Side chain replacements in a nanobody against RNase P protein component 4

The target is RNase P protein component 4: MREAREAVRFLVQEVYKDPQSGLSELQARLARRMAQKFRLKMPYELRILFCKRCKAYSPPIFGKTIRIRKGRIIFTCLRCGKKYRLFYKDVNRSSADRPSSP

The starting nanobody, numbered sequentially rather than by an antibody scheme: QVQLVESGGGLAKPGGSLRLSCVATGTLSNIFYMGWYRQAPGKDRELVAEIFIGGATNYADSVKGRFTISRDDAKNAVYLQMSDLKSEDTAVYYCNILDIIDDDDGPEPTLYWGQGTRVTVSS

The two are predicted to dock like this:
């Protein structure tokens, strides 16, 4: 259990060092298989490496576009166009003007 | 409680350089994203540069080749090195940081914004 969790963390760190390397997709898929096999909570940075619709390896920037809107982040898979929303809490409101998100 | 503090703005001449800094106070968990945005008077805010966990970057077309974003996770900081400044770069520059706390209740993303630092480019 602890060894499997540490292995998943290590593989994800390696993917983010170079998301387009020849091994990064294989490392990401291995990390996902290990998390599923050992019933580990899958960290968000691993989940976002894939598209749930088309199953593509779709890392941020290289496989998905990212747009920040008011209250949400919109990821769009570049392979199939599926949009994913991540709602966020907007904090540290300035006493001066804060730019609004379109 | 996390606050972002921008610094490094000011007056520059065309062709000059400035380095913006944005430092977070407090404790962050997983810094997924850091970005620089700008807003000129009477215009909408626009993305300038962004950097993700793992170091991948993206730039607005208008600043490619002139600006460089970088991050220092040990200091909870993001930087914008601006070179070959032009009058159209005049704006208030804002940083943001997306922190994701991934606990038993699932991911809790929080987007923090700074208060801005003014950059003026004029001859």
């Amino acid at each position: 259990m602890r060894e499997a969790r540490e292995a998943v963390r290590f593989l994800v760190q390696e993917v983010y060092k170079d998301p387009q390397s020849g091994l990064s997709e294989l490392q990401a898929r291995l990390a996902r298989r290990m998390a599923q096999k050992f019933r580990l909570k899958m960290p968000y940075e691993l989940r976002i490496l894939f598209c749930k619709r088309c199953k593509a390896y779709s890392p941020p920037i290289f496989g998905k576009t990212i747009r920040i809107r008011k209250g949400r982040i919109i990821f769009t898979c570049l392979r199939c166009g599926k949009k994913y929303r991540l709602f966020y809490k907007d904090v540290n409101r300035s006493s001066a003007d804060r730019p609004s998100s379109p | 409680q996390v606050q972002l503090v921008e610094s490094g703005g000011g007056l520059a001449k065309p062709g000059g350089s400035l380095r913006l800094s944005c430092v977070a106070t407090g404790t962050l968990s997983n810094i997924f994203y850091m970005g620089w945005y700008r807003q000129a008077p009477g215009k909408d805010r626009e993305l300038v540069a962004e950097i993700f966990i793992g170091g991948a970057t993206n730039y607005a077309d208008s600043v490619k080749g002139r600006f460089t974003i970088s991050r220092d996770d040990a200091k909870n900081a993001v930087y914008l090195q601006m070179s070959d400044l032009k009058s159209e770069d005049t704006a208030v520059y804002y940083c943001n940081i997306l922190d994701i706390i991934d606990d038993d209740d699932g991911p809790e993303p929080t987007l923090y914004w700074g208060q801005g630092t003014r950059v003026t480019v004029s001859s």

All structures and effects here come from comparing computed models, not from measurements.

1. The binder with F to N at position 32 and D to E at position 104 is predicted to underperform its parent, the starting design. In CDR1, F32 rests against target E45, I48 and F75, whereas D104 in CDR3 only grazes target K41. The mutant cannot be placed reliably on the target. Losing the aromatic ring is the likelier cause, although this pair does not separate the replacements.

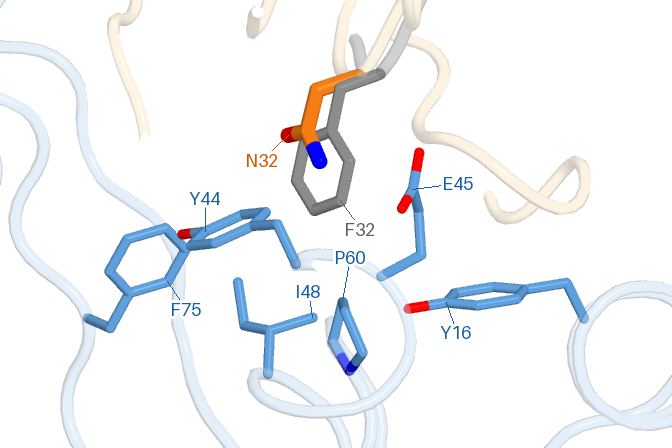
F to N at position 32, with the old side chain gray, the new one orange, and target residues including E45, I48 and F75 blue. The close-ups each come from a single predicted structure, whose polar contacts are dashed; some don't hold up in repeat predictions, and the text doesn't count them.

2. For F to M at position 32 alone, the computed result is a loss of binding relative to the parent. Methionine is still hydrophobic, yet again no dependable binding mode emerges. The patch around target I48 and F75 seems to need the broad, rigid face of a ring, which a flexible chain cannot supply. F32 stays.

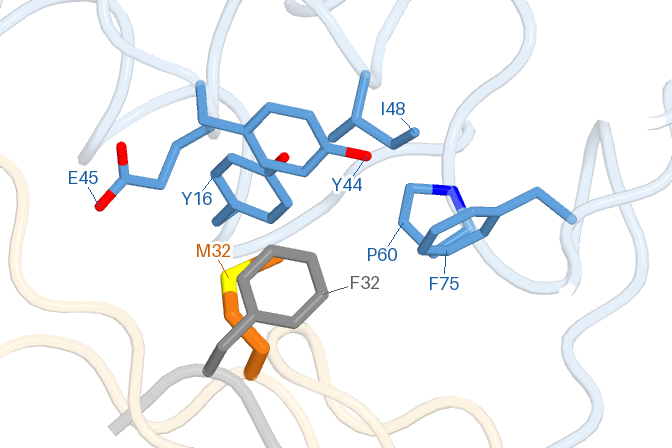
F to M at position 32, near target Y16, E45, I48 and F75.

3. The expected effect on affinity of Y to I at position 33 with Y to T at position 112 is detrimental. In the parent, Y33 lies against target I68, and Y112 in CDR3 against target V91 and N92. Smaller side chains may leave those surfaces uncovered, but the mutant's placement is too uncertain to tell, and neither replacement is kept.

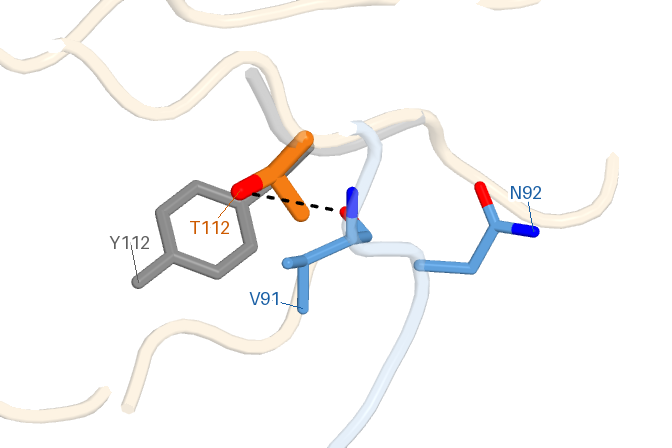
Y to T at position 112, beside target V91 and N92.

4. With E to H at position 108, the binder is predicted to outbind the parent by a wide margin. Neither side chain holds a steady contact with the target from this CDR3 position, so contacts do not explain the gain. Possibly it helps to remove a negative charge from a loop already crowded with aspartates. This mutant becomes the parent.

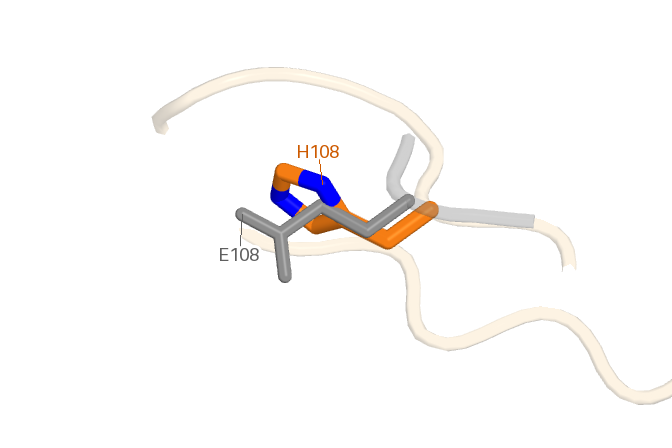
E to H at position 108, with no target residue near enough to draw.

5. Modelled binding for Y to K at position 33 shows a large loss against the parent. Lysine still reaches target I68, but its neighbours rearrange: binder N30 and F32 let go of target E45, F32 picks up target I66 and F75, and binder F52 leaves target P60. The damage may lie in this disturbance of CDR1 and CDR2. The parent is retained.

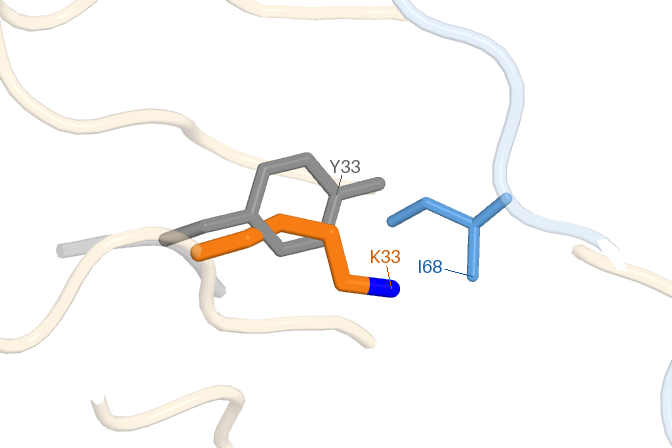
Y to K at position 33, beside target I68.

6. Replacing L with I at position 111 has a beneficial effect on predicted affinity. Leucine at this CDR3 position touches target I68 and Y88, and isoleucine adds target I73. The binder shifts, giving up the backbone hydrogen bonds from positions 109 and 111 to target K89, along with the packing of binder Y112. Branching nearer the backbone probably fits this hydrophobic strand surface better. I111 is carried forward.

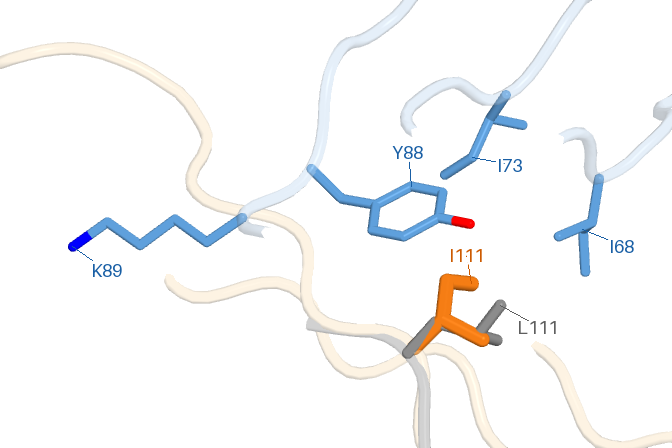
L to I at position 111, among target I68, I73, Y88 and K89.

7. The binder with G to F at position 106 and I to Y at position 111 is expected to fall far short of the parent. Position 106 merely trades a glancing contact with target K41 for one with R47. Y111 gains target D90 and backbone hydrogen bonds to K89 and V91, but loses I73. The binder moves, and its F32 leaves target Y16 and E45. The tyrosine may be too bulky, though losing a flexible glycine could also matter. Both are dropped.

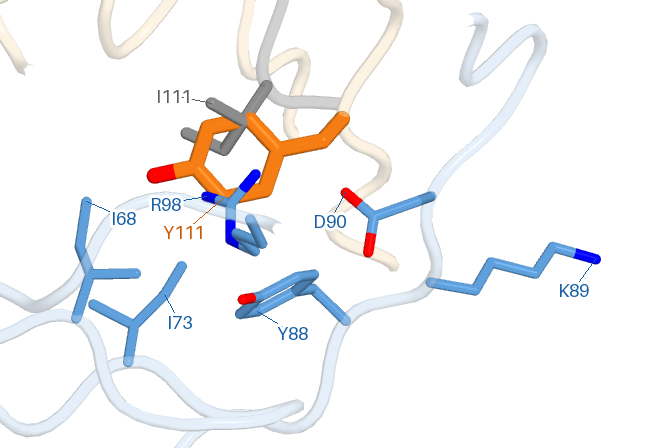
I to Y at position 111, with target I68, I73, Y88, K89 and D90.

8. For Y to W at position 33 with D to N at position 104, the prediction is weaker binding than the parent's. W33 meets target I68 as tyrosine does, and N104 stays at the fringe of target K41. A salt bridge even appears between binder E50 and target R67, so the contacts offer no clear reason for the loss. The parent stands.

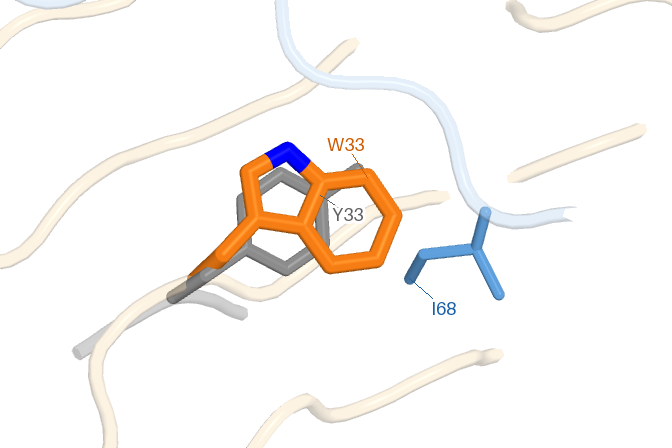
Y to W at position 33, next to target I68.

9. The computed effect on affinity of I to H at position 53 is unfavorable. Either residue in this CDR2 position leans on target Y16, and the mutant adds contacts elsewhere, including a backbone hydrogen bond from binder P109 to target K89. A plausible reading is that polar imidazole makes a poorer partner for the tyrosine ring than an aliphatic group does. I53 stays.

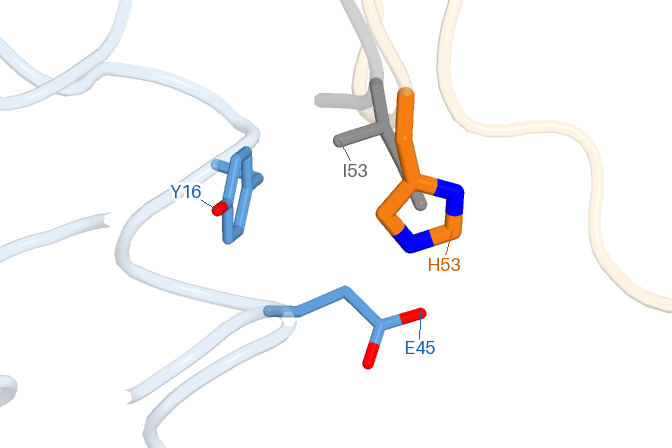
I to H at position 53, with target Y16 and E45.

10. The binder with G to L at position 55 is predicted to underperform the parent badly. Glycine only brushes target Y16, while leucine finds no lasting contact and the binder changes its seating. Glycine allows backbone angles that are costly for other residues, so the CDR2 turn may depend on it. The replacement is discarded.

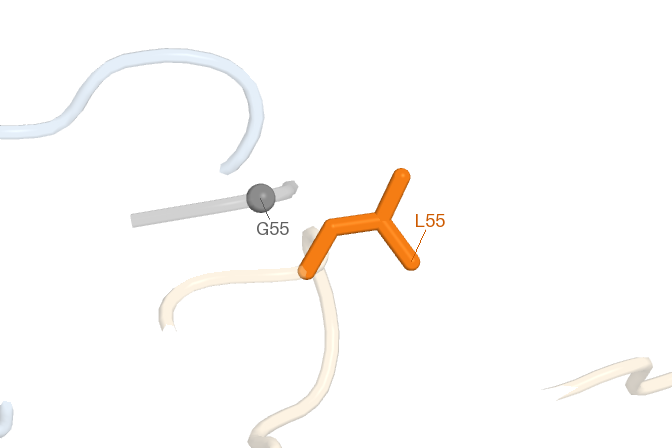
G to L at position 55, with no target residue within drawing range.

11. When I to F at position 111 is modelled, the result is a large loss of binding relative to the parent. Like tyrosine, phenylalanine gives up target I73 while gaining D90 and backbone hydrogen bonds to K89 and V91. The binder shifts again, with F32 leaving target Y16 and E45. This time the replacement is isolated, which suggests that a ring here is enough to unsettle distant parts of the interface. I111 stays.

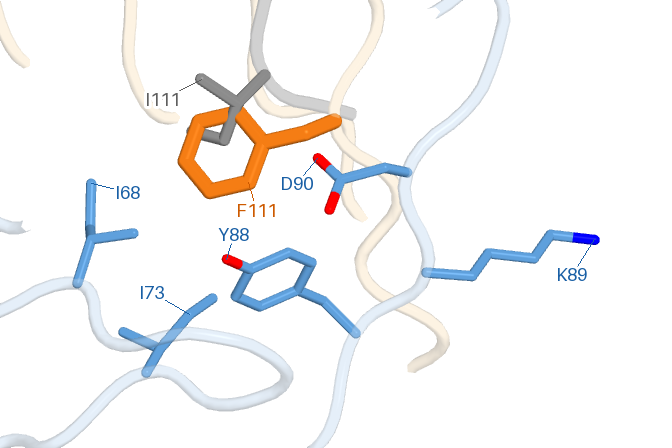
I to F at position 111, among target I68, I73, Y88, K89 and D90.

12. Together, D to E at position 104 and P to G at position 109 have a strongly detrimental effect on expected affinity. E104 loses the faint contact with target K41. P109 in CDR3 nestles against target I73, L86 and Y88, whereas glycine makes only backbone hydrogen bonds, to target F87 and K89, in a repositioned complex. These probably cannot repay the lost packing and rigidity, though E104 may share the blame. Neither is kept.

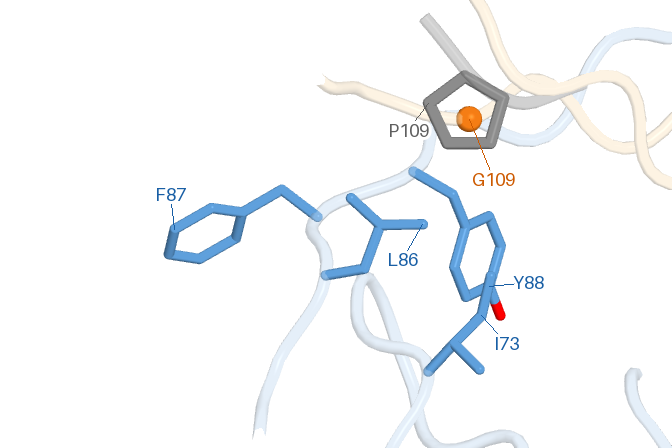
P to G at position 109, with target I73, L86, F87 and Y88.

13. The binder with F to Y at position 52 and P to L at position 109 is predicted to outbind the parent. Y52 in CDR2 preserves the ring's contacts with target P60, I61 and I66. L109 keeps target I73, exchanges L86 and Y88 for Y44, and forms a backbone hydrogen bond with K89. As the binder resettles, its E50 pairs with target R67. Leucine offers both a hydrophobic side chain and the backbone NH that proline lacks, which may help, but the credit cannot be divided. Both replacements enter the parent.

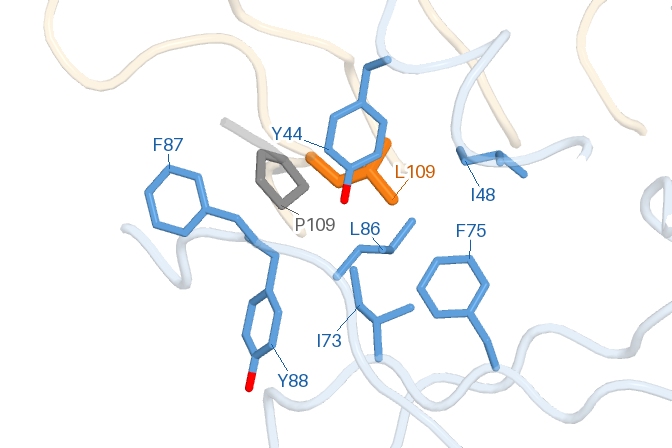
P to L at position 109, near target Y44, I73, L86 and Y88.

14. For Y to R at position 33 with A to V at position 56, computed binding shows a gain over the parent. R33 trades packing on target I68 for a hydrogen bond to the backbone of target I66, despite the nearby positive charge of target R67. In CDR2, alanine hardly reaches target I61 and F62, while valine sits against them and P19 too. Filling that hydrophobic patch is an attractive explanation, but neither replacement is tested alone. Both are carried forward.

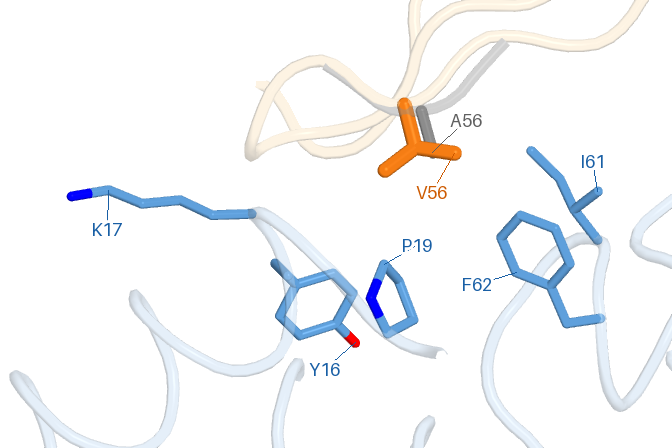
A to V at position 56, facing target P19, I61 and F62.

15. The predicted effect on affinity of Y to K at position 52 with Y to F at position 112 is severely detrimental. The parent's Y52 covers target P60, I61 and I66, and its Y112 touches target V91. The mutant has no trustworthy bound structure. Putting a charge on a nonpolar patch looks more damaging than removing a hydroxyl at 112, though that is an inference. The parent is unchanged.

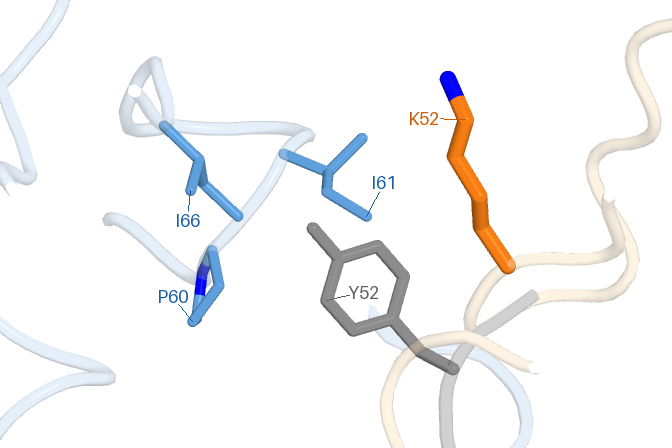
Y to K at position 52, with target P60, I61 and I66.

16. With L to W at position 98 and H to F at position 108, the binder is expected to trail the parent by a long way. W98 in CDR3 presses on target I66, I68 and I73, which leucine only skims, but the binder moves and its F32, R33 and Y52 all lose target I66. H108, which by now lies along target F87, Y88 and K89, gives way to a phenylalanine touching only K89. Crowding by tryptophan and lost contact at 108 could each contribute, and neither replacement is kept.

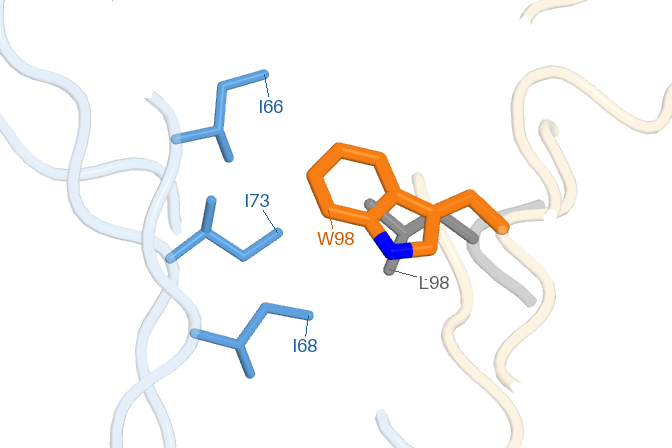
L to W at position 98, beside target I66, I68 and I73.

17. For I to V at position 111, modelled binding is roughly at parity with the parent. Valine retains target I68, I73 and Y88, while losing D90 and the backbone hydrogen bond to K89. Elsewhere, binder D103 loses its salt bridge to target K89, and framework Y37 and W113 gain hydrogen bonds to the target. A compact, beta-branched residue that reaches I73 appears sufficient. With no clear gain, the parent keeps isoleucine.

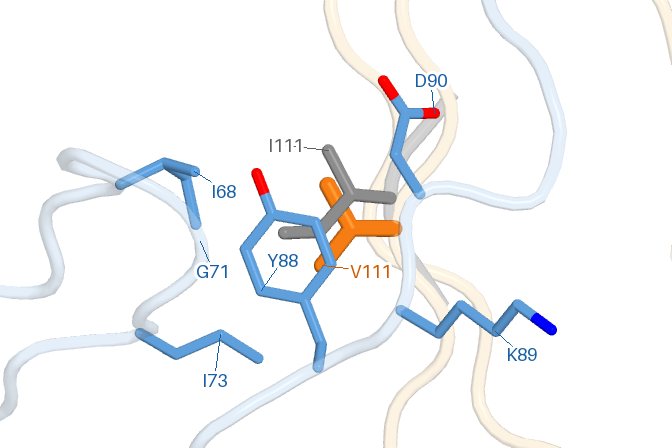
I to V at position 111, among target I68, I73, Y88, K89 and D90.

18. Combining V to T at position 56 with L to R at position 109 is strongly detrimental to predicted affinity. Threonine holds target I61 and F62 but loses P19. Arginine still lies on target Y44 and I73 and adds L86, but the backbone hydrogen bond to K89 goes, as does binder D103's salt bridge, and the binder shifts. Each replacement brings a polar group onto a largely hydrophobic surface, so either may be responsible. Both are dropped.

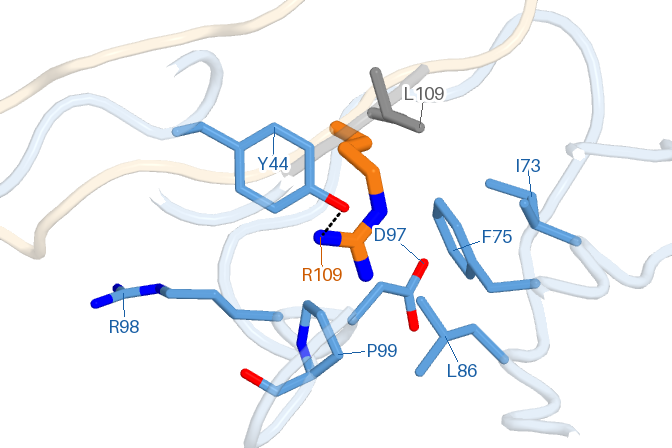
L to R at position 109, near target Y44, I73, F75 and L86.

The best design overall is mutant 14, predicted to bind far better than the start. It carries R33, Y52, V56, H108, L109 and I111: QVQLVESGGGLAKPGGSLRLSCVATGTLSNIFRMGWYRQAPGKDRELVAEIYIGGVTNYADSVKGRFTISRDDAKNAVYLQMSDLKSEDTAVYYCNILDIIDDDDGPHLTIYWGQGTRVTVSS

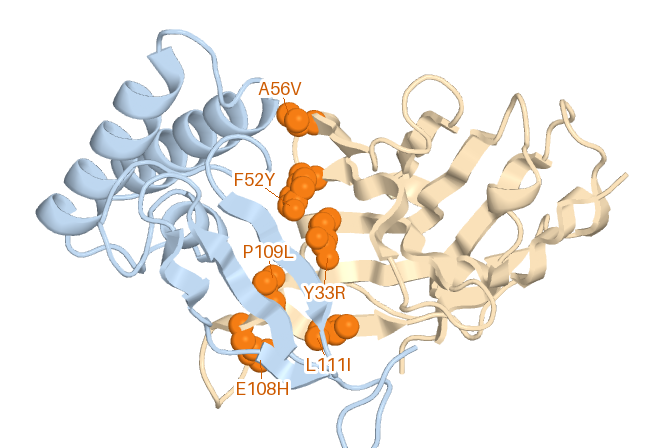
The final complex, with the target pale blue, the binder pale orange and side chains that differ from the start as orange spheres.

The predictions favor a binder that covers this target's hydrophobic patches with closely fitted side chains. In CDR1, that means phenylalanine at 32, against target Y16, E45, I48 and I66. In CDR2, it means an aromatic ring at 52 over target P60, I61 and I66, isoleucine at 53 on target Y16, glycine at 55, and valine at 56 toward target P19, I61 and F62. Position 33 follows no simple charge rule, since lysine alone fares poorly while arginine is favored alongside V56.

In CDR3, the models prefer histidine to glutamate at 108, a nonpolar residue such as leucine at 109, and isoleucine or valine at 111 against target I68, I73 and Y88. The loop's D102, D103 and D105 supply salt bridges to target K41 or K89. The support for R33, Y52, V56 and L109 comes only from paired replacements.

The predictions argue against losing the ring at 32 or the glycine at 55, and against an aromatic residue at 111. Less directly, they disfavor tryptophan at 98, glycine at 109, and charged or more polar residues such as K52, T56 and R109. Extra local contacts are a poor guide when they come at the cost of the fit in the other loops.